Client: The target is a CHRD domain-containing protein from Pseudomonadota: MQSRAVSHLMTRLVLVGGALFFSITAHAGEADVVAATATKTGENTYRFDVTVAHDDTGWDHYANVWQVIGPDGAIIGERILAHPHVNEQPFTRSLSGVSIPTDITGVTLRAGDLVHEFGGAELYLELPSEVGQTVTVSD

The starting nanobody, numbered sequentially, is: EVQLVESGGGLVQPGGSLRLSCAASGGTGETIMDGWFRQAPGKEREFVAAIYWLVGKIAYADSVKGRFTISADNSKNTAYLQMNSLKPEDTAVYYCAKKEYGSPLDWGQGTLVTVSS

Predicted complex (target, then binder):
Amino acid sequence: MQSRAVSHLMTRLVLVGGALFFSITAHAGEADVVAATATKTGENTYRFDVTVAHDDTGWDHYANVWQVIGPDGAIIGERILAHPHVNEQPFTRSLSGVSIPTDITGVTLRAGDLVHEFGGAELYLELPSEVGQTVTVSD
Amino acid sequence: EVQLVESGGGLVQPGGSLRLSCAASGGTGETIMDGWFRQAPGKEREFVAAIYWLVGKIAYADSVKGRFTISADNSKNTAYLQMNSLKPEDTAVYYCAKKEYGSPLDWGQGTLVTVSS
Repeated sequence: MQSRAVSHLMTRLVLVGGALFFSITAHAGEADVVAATATKTGENTYRFDVTVAHDDTGWDHYANVWQVIGPDGAIIGERILAHPHVNEQPFTRSLSGVSIPTDITGVTLRAGDLVHEFGGAELYLELPSEVGQTVTVSD
Repeated sequence: EVQLVESGGGLVQPGGSLRLSCAASGGTGETIMDGWFRQAPGKEREFVAAIYWLVGKIAYADSVKGRFTISADNSKNTAYLQMNSLKPEDTAVYYCAKKEYGSPLDWGQGTLVTVSS
């Protein structure tokens, strides 16, 4: 049952004994990054396409942002998710023109909502090294 | 980065009204959301109301629709929550929140509202 604390490991199971009921809807999960693609578009510039999964219920609870995070924890890029996506889950949104210094070789993608902030699944991505190349990661 | 100070909380009888204010200072970016949340003892923080400036949307939790009104005076950098027809269930610490573009969500320290018969 302790593995239930790790939301994205919900197996299969779900179900039984201790992992009950109502709390699932009351604890609509954190916003999870489930896939990300980086494309190198210039010497120091990238486009990101990030796929987020969240149980959006409406304006009172939805995934409202995803971020590109550098190795020191700095926010390198931020994509505002301006409205709920109740019926489009998971969903992908892009951010272009992200400047990343050449000494940074990898970044972390995270997503947030107003209730849980950034408590969901994150993905680490190594950046493509050549202009025009893409790198894709997924859970 | 943005400092938020709530005021206007207090003790009120059921059916009464209160008006909360949230004064903001220190912000340097464009505000994209002003909001109010609340937390009753022993419960999780819950959404109350928000203005979503990018899309021109105002939203309320179902439990407060028709009784509460969120507004803002941008010349005073202040958001408000008018609370009418208050019920004991509205008893909570009320927090304002602000999201500026490119920054994390900022929170106030809270103001207590007690609705008691």

Consultant: Every structure and binding effect here is a prediction, with nothing measured in an assay.

Client: The first mutant changes binder Lys57 to Ile and Ser103 to His. Lys57 rests against target Trp59, and Ser103 grazes target Glu78. Stronger or weaker?

Consultant: Predicted weaker. No reliable pose emerges, so neither substitution can be singled out.

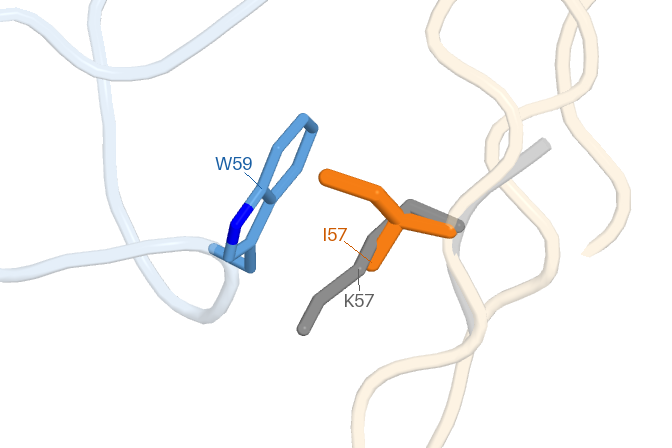
Lys57 to Ile overlaid on the earlier pose, with the old side chain gray, the new one orange and target Trp59 blue. Each close-up shows one of several predicted models, with close polar atoms joined by dashes; only those that persist from model to model count as bonds in the text.

Client: How does Tyr101 to Lys with Leu105 to Phe rank against the running best? Tyr101 contacts target Ile80, while Leu105 brushes target Leu114.

Consultant: Below it in predicted binding, with no dependable pose. A charged lysine may be a poor partner for nonpolar Ile80.

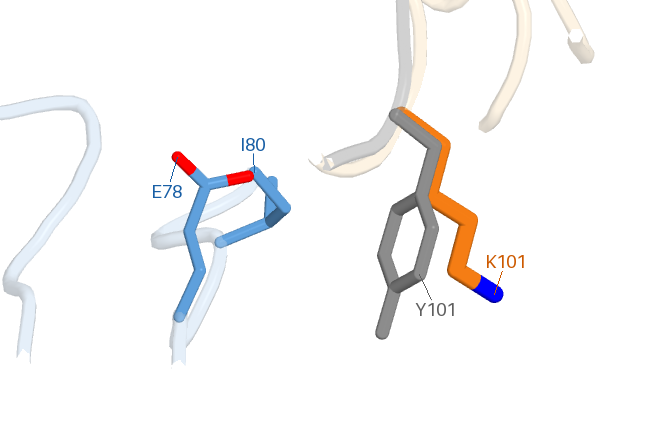
Tyr101 to Lys on the earlier pose, near target Glu78 and Ile80.

Client: What do Val55 to Tyr and Ala59 to Met do to affinity? Both original residues touch target Trp59, and the valine also meets target His83.

Consultant: They are expected to lower it. The placement is uncertain, but two larger side chains may crowd that tryptophan.

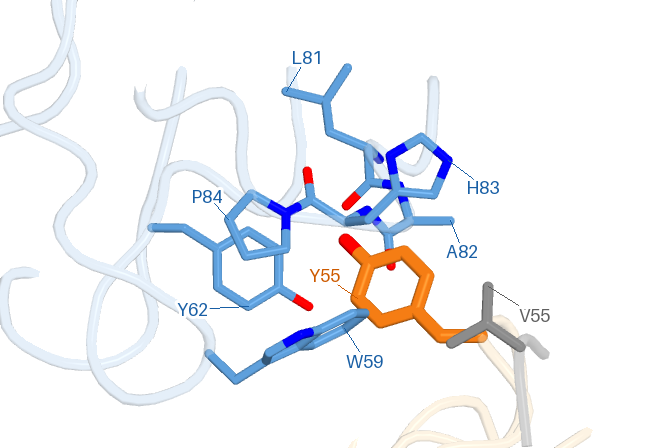
Val55 to Tyr on the earlier pose, near target Trp59, Tyr62 and His83.

Client: Is Tyr52 to Gly with Gly102 to Leu an improvement? Tyr52 lies against target Trp59, Tyr62 and Leu114 and hydrogen-bonds to the Trp59 backbone. Gly102's backbone bonds to target Glu78.

Consultant: No, a predicted step backward, without a trustworthy pose. Removing the ring plausibly leaves a cavity, though the leucine's effect cannot be separated.

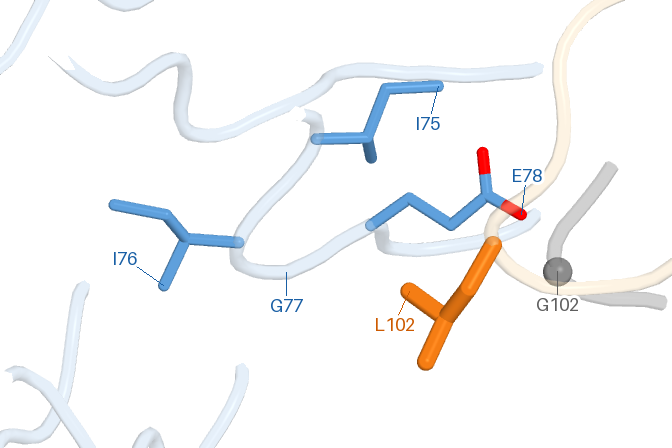
Gly102 to Leu beside target Ile75 through Glu78.

Client: Suppose I drop Leu54 to Phe with Ser103 to Ala. Leu54 contacts target Ile80, and Ser103 skims target Glu78. Would I miss a better binder?

Consultant: No, predicted binding is about the same, so the starting design stays. Phe54 keeps Ile80 and adds target Ala82, while Ala103 grazes target Ile75 and Glu78. The extra contact brings no evident benefit.

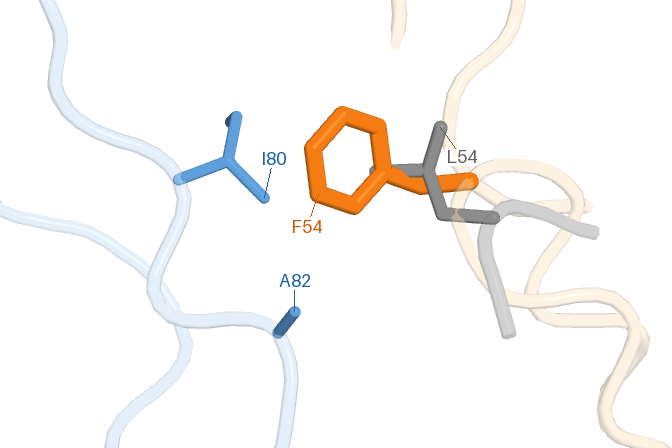
Leu54 to Phe beside target Ile80 and Ala82.

Client: Before I order Lys57 to Pro with Tyr101 to Leu, does it hurt binding? The old residues lean on target Trp59 and Ile80, respectively.

Consultant: Yes, modelled binding suffers, and the pose is unresolved. Proline may distort the backbone, or leucine may cover Ile80 less well than a ring.

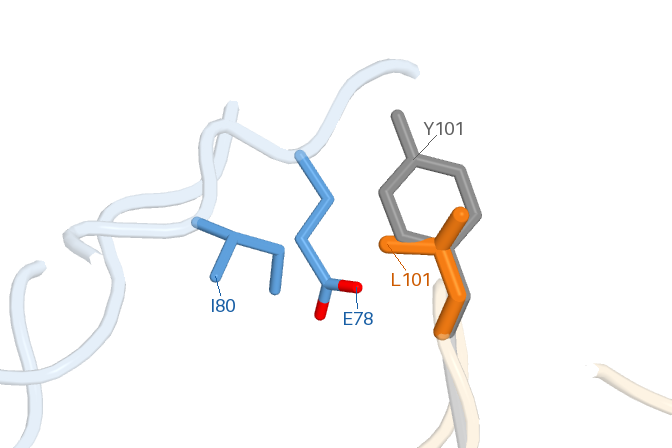
Tyr101 to Leu on the earlier pose, near target Glu78 and Ile80.

Client: Take Gly102 to Tyr with Ser103 to Arg. The glycine's backbone bonds to target Glu78, which the serine only brushes. Stronger or weaker?

Consultant: Predicted stronger, and this becomes the running best. Tyr102 keeps the backbone bond and lies across target Ile75, Gly77 and Glu78. Arg103 lightly touches target Gln67, Ile75 and Glu78. The ring probably covers surface that glycine leaves bare, though either substitution could contribute.

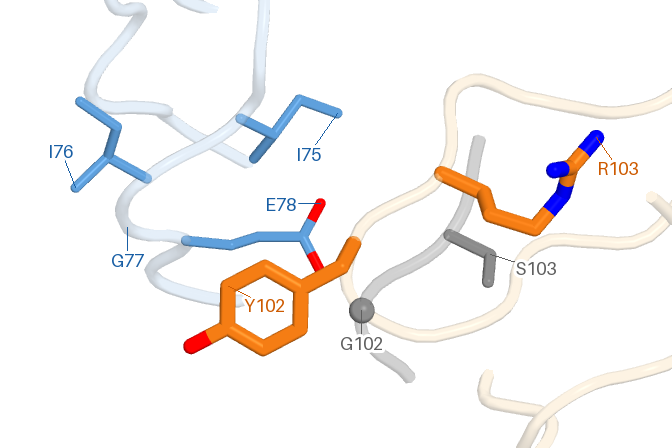
Gly102 to Tyr and Ser103 to Arg beside target Ile75 through Glu78.

Client: Where does Tyr101 to Phe with Pro104 to Ser rank? Tyr101 sits against target Ile80, and Pro104 just reaches target Ile75 and Phe118.

Consultant: Level with the running best in the predictions, so neither is kept. Phe101 still meets Ile80, suggesting the hydroxyl is dispensable. Ser104 grazes target Ile75 and Arg110.

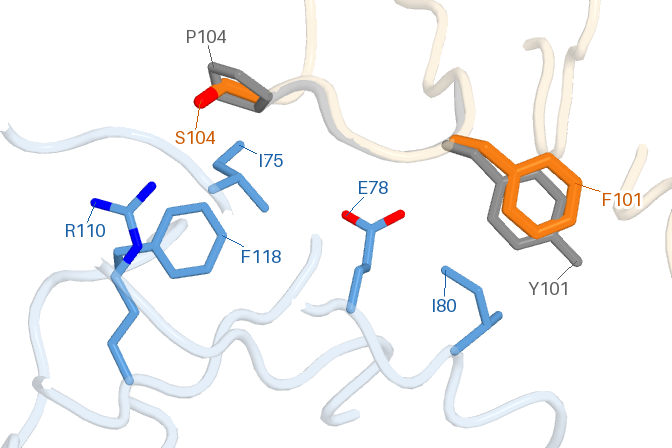
Tyr101 to Phe and Pro104 to Ser near target Ile75, Ile80, Arg110 and Phe118.

Client: What do Met33 to Tyr and Leu105 to Arg do to affinity? Both old residues now only skim target Leu114, and the binder's leucine also brushes target Glu117.

Consultant: They raise predicted affinity greatly, and both carry forward. Tyr33 presses against Leu114, while Arg105 hydrogen-bonds to that residue's backbone and lies along Glu117. Binder Phe47 also gains Leu114, and binder Tyr102 adds a bond to target Glu78's backbone, although binder Trp107 loses its bond to Glu117. Enclosing the leucine and placing positive charge near a glutamate may both help.

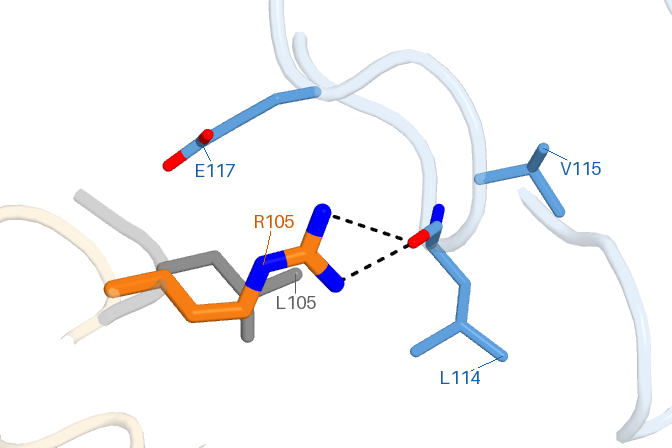
Leu105 to Arg beside target Leu114, Val115 and Glu117.

Client: Is Pro104 to Ser with Arg105 to Ile an improvement? Pro104 has no consistent target contact, while Arg105 engages target Leu114 and Glu117.

Consultant: No, a large predicted step backward, with no reliable pose. Ser104 appears tolerated in the earlier mutant, which points to isoleucine lacking arginine's charge and side-chain hydrogen bond.

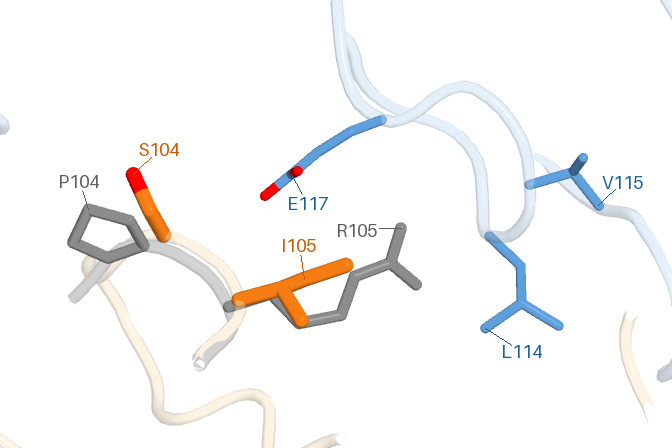
Arg105 to Ile and Pro104 to Ser on the earlier pose, with target Leu114, Val115 and Glu117.

Client: Would dropping Val55 to Ile with Tyr101 to Leu cost me a better binder? Val55 touches target Trp59 and His83, and Tyr101 touches target Ile80.

Consultant: No, computed binding declines sharply, and the placement is uncertain. Both mutants containing Leu101 fare worse, suggesting a ring matters there, but neither isolates it.

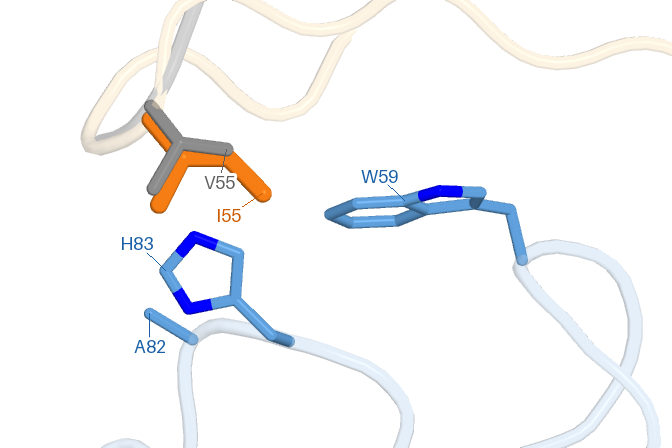
Val55 to Ile on the earlier pose, near target Trp59, Ala82 and His83.

Client: Before I order Tyr33 to Phe with Tyr102 to Gln, does it hurt? Tyr33 contacts target Leu114. Tyr102 covers target Ile75, Gly77 and Glu78, hydrogen-bonding to the last.

Consultant: Yes, predicted binding suffers badly, with no dependable pose. Glutamine lacks the broad ring that seems to suit this stretch, though losing Tyr33's hydroxyl may also matter.

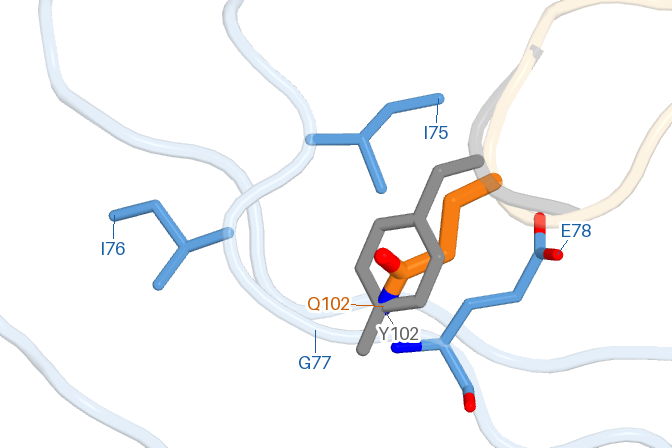
Tyr102 to Gln beside target Ile75 through Glu78.

Client: And Tyr102 to Leu with Arg103 to Ser? Tyr102 has those same contacts, and Arg103 grazes target Ile75. Stronger or weaker?

Consultant: Much weaker, by prediction. Leu102 retains target Gly77, Glu78 and the bond from its own backbone, but loses Ile75 and the bond to Glu78's backbone. Ser103 brushes Ile75 and Glu78. Binder Tyr101 gains Glu78 and binder Trp107 regains target Glu117, apparently too little to replace the ring.

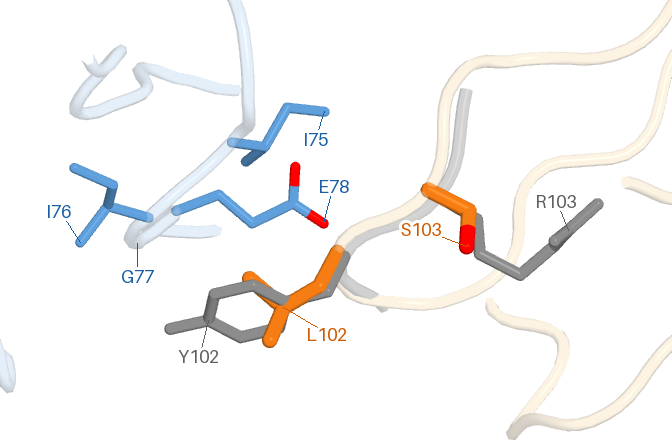
Tyr102 to Leu and Arg103 to Ser beside target Ile75 through Glu78.

Client: How does Tyr52 to Phe with Arg103 to Phe rank? Tyr52 contacts target Trp59, Tyr62 and Leu114 and bonds to the Trp59 backbone. Arg103 skims target Ile75.

Consultant: Above the running best in predicted binding, so it takes over. Phe52 keeps those neighbors without the hydrogen bond, and Phe103 only grazes Ile75. Binder Tyr102 gains target Ile76, while binder Val55 loses target His83. A plain ring may suit the largely nonpolar surroundings of position 52, but the contacts do not clearly explain the gain.

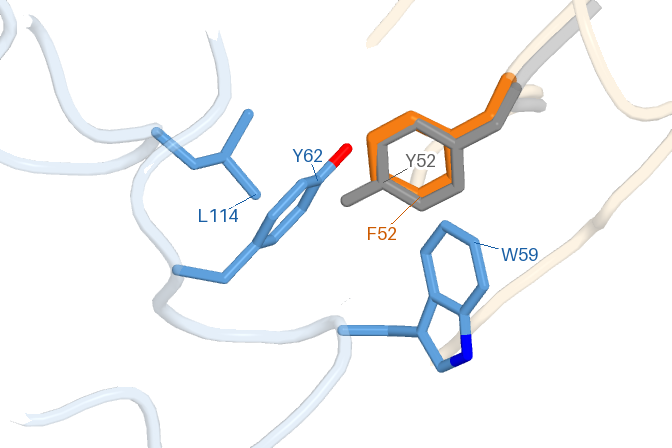
Tyr52 to Phe among target Trp59, Tyr62 and Leu114.

Client: What do Tyr33 to Gln and Lys57 to Leu do to affinity? Tyr33 rests on target Leu114, and Lys57 on target Trp59.

Consultant: They lower predicted affinity steeply, leaving no credible pose. Glutamine may cover Leu114 poorly, and lysine's long, charged chain may suit the tryptophan ring better than leucine does.

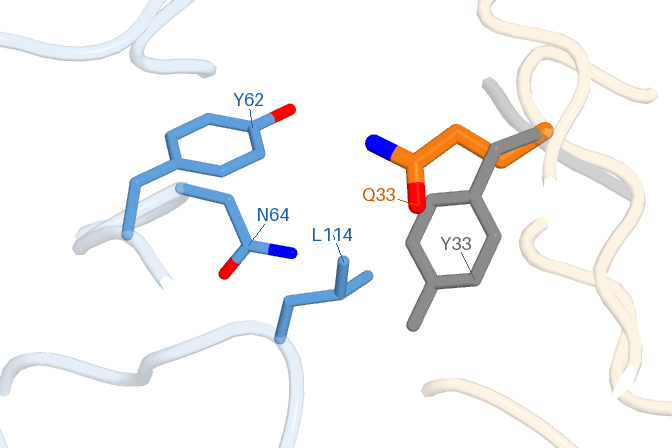
Tyr33 to Gln on the earlier pose, near target Tyr62, Asn64 and Leu114.

Client: Which design is best overall?

Consultant: The one carrying Met33 to Tyr, Tyr52 to Phe, Gly102 to Tyr, Ser103 to Phe and Leu105 to Arg. It has a confidently modelled interface and is predicted to bind far better than the start: EVQLVESGGGLVQPGGSLRLSCAASGGTGETIYDGWFRQAPGKEREFVAAIFWLVGKIAYADSVKGRFTISADNSKNTAYLQMNSLKPEDTAVYYCAKKEYYFPRDWGQGTLVTVSS

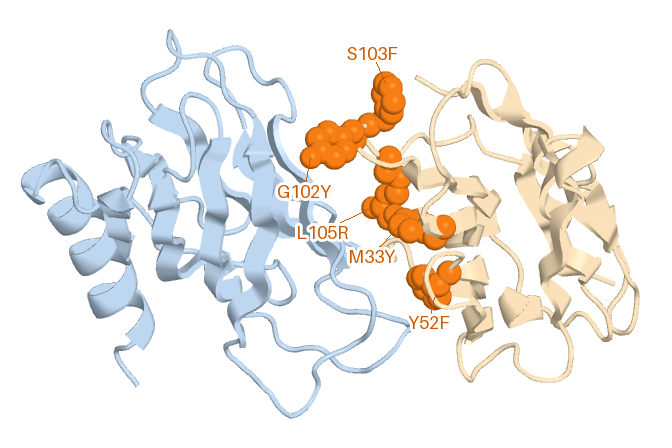
The final complex, with the target pale blue, the binder pale orange and side chains that differ from the start as orange spheres.

Client: What does this target want from a binder?

Consultant: The predictions favor aromatic rings over its nonpolar patches: binder Tyr33 on target Leu114, Phe52 among target Trp59, Tyr62 and Leu114, Tyr or Phe at 101 on target Ile80, and Tyr102 along target Ile75 through Glu78. They also favor binder Arg105 by target Glu117 and the Leu114 backbone. Binder Lys99 keeps a salt bridge to target Glu78, though it is never varied, and positions 54, 103 and 104 look more tolerant.

They disfavor removing those rings, replacing binder Arg105 or Lys57, and enlarging binder Val55 or Ala59. Since every mutant pairs two substitutions, each single-position preference remains an inference.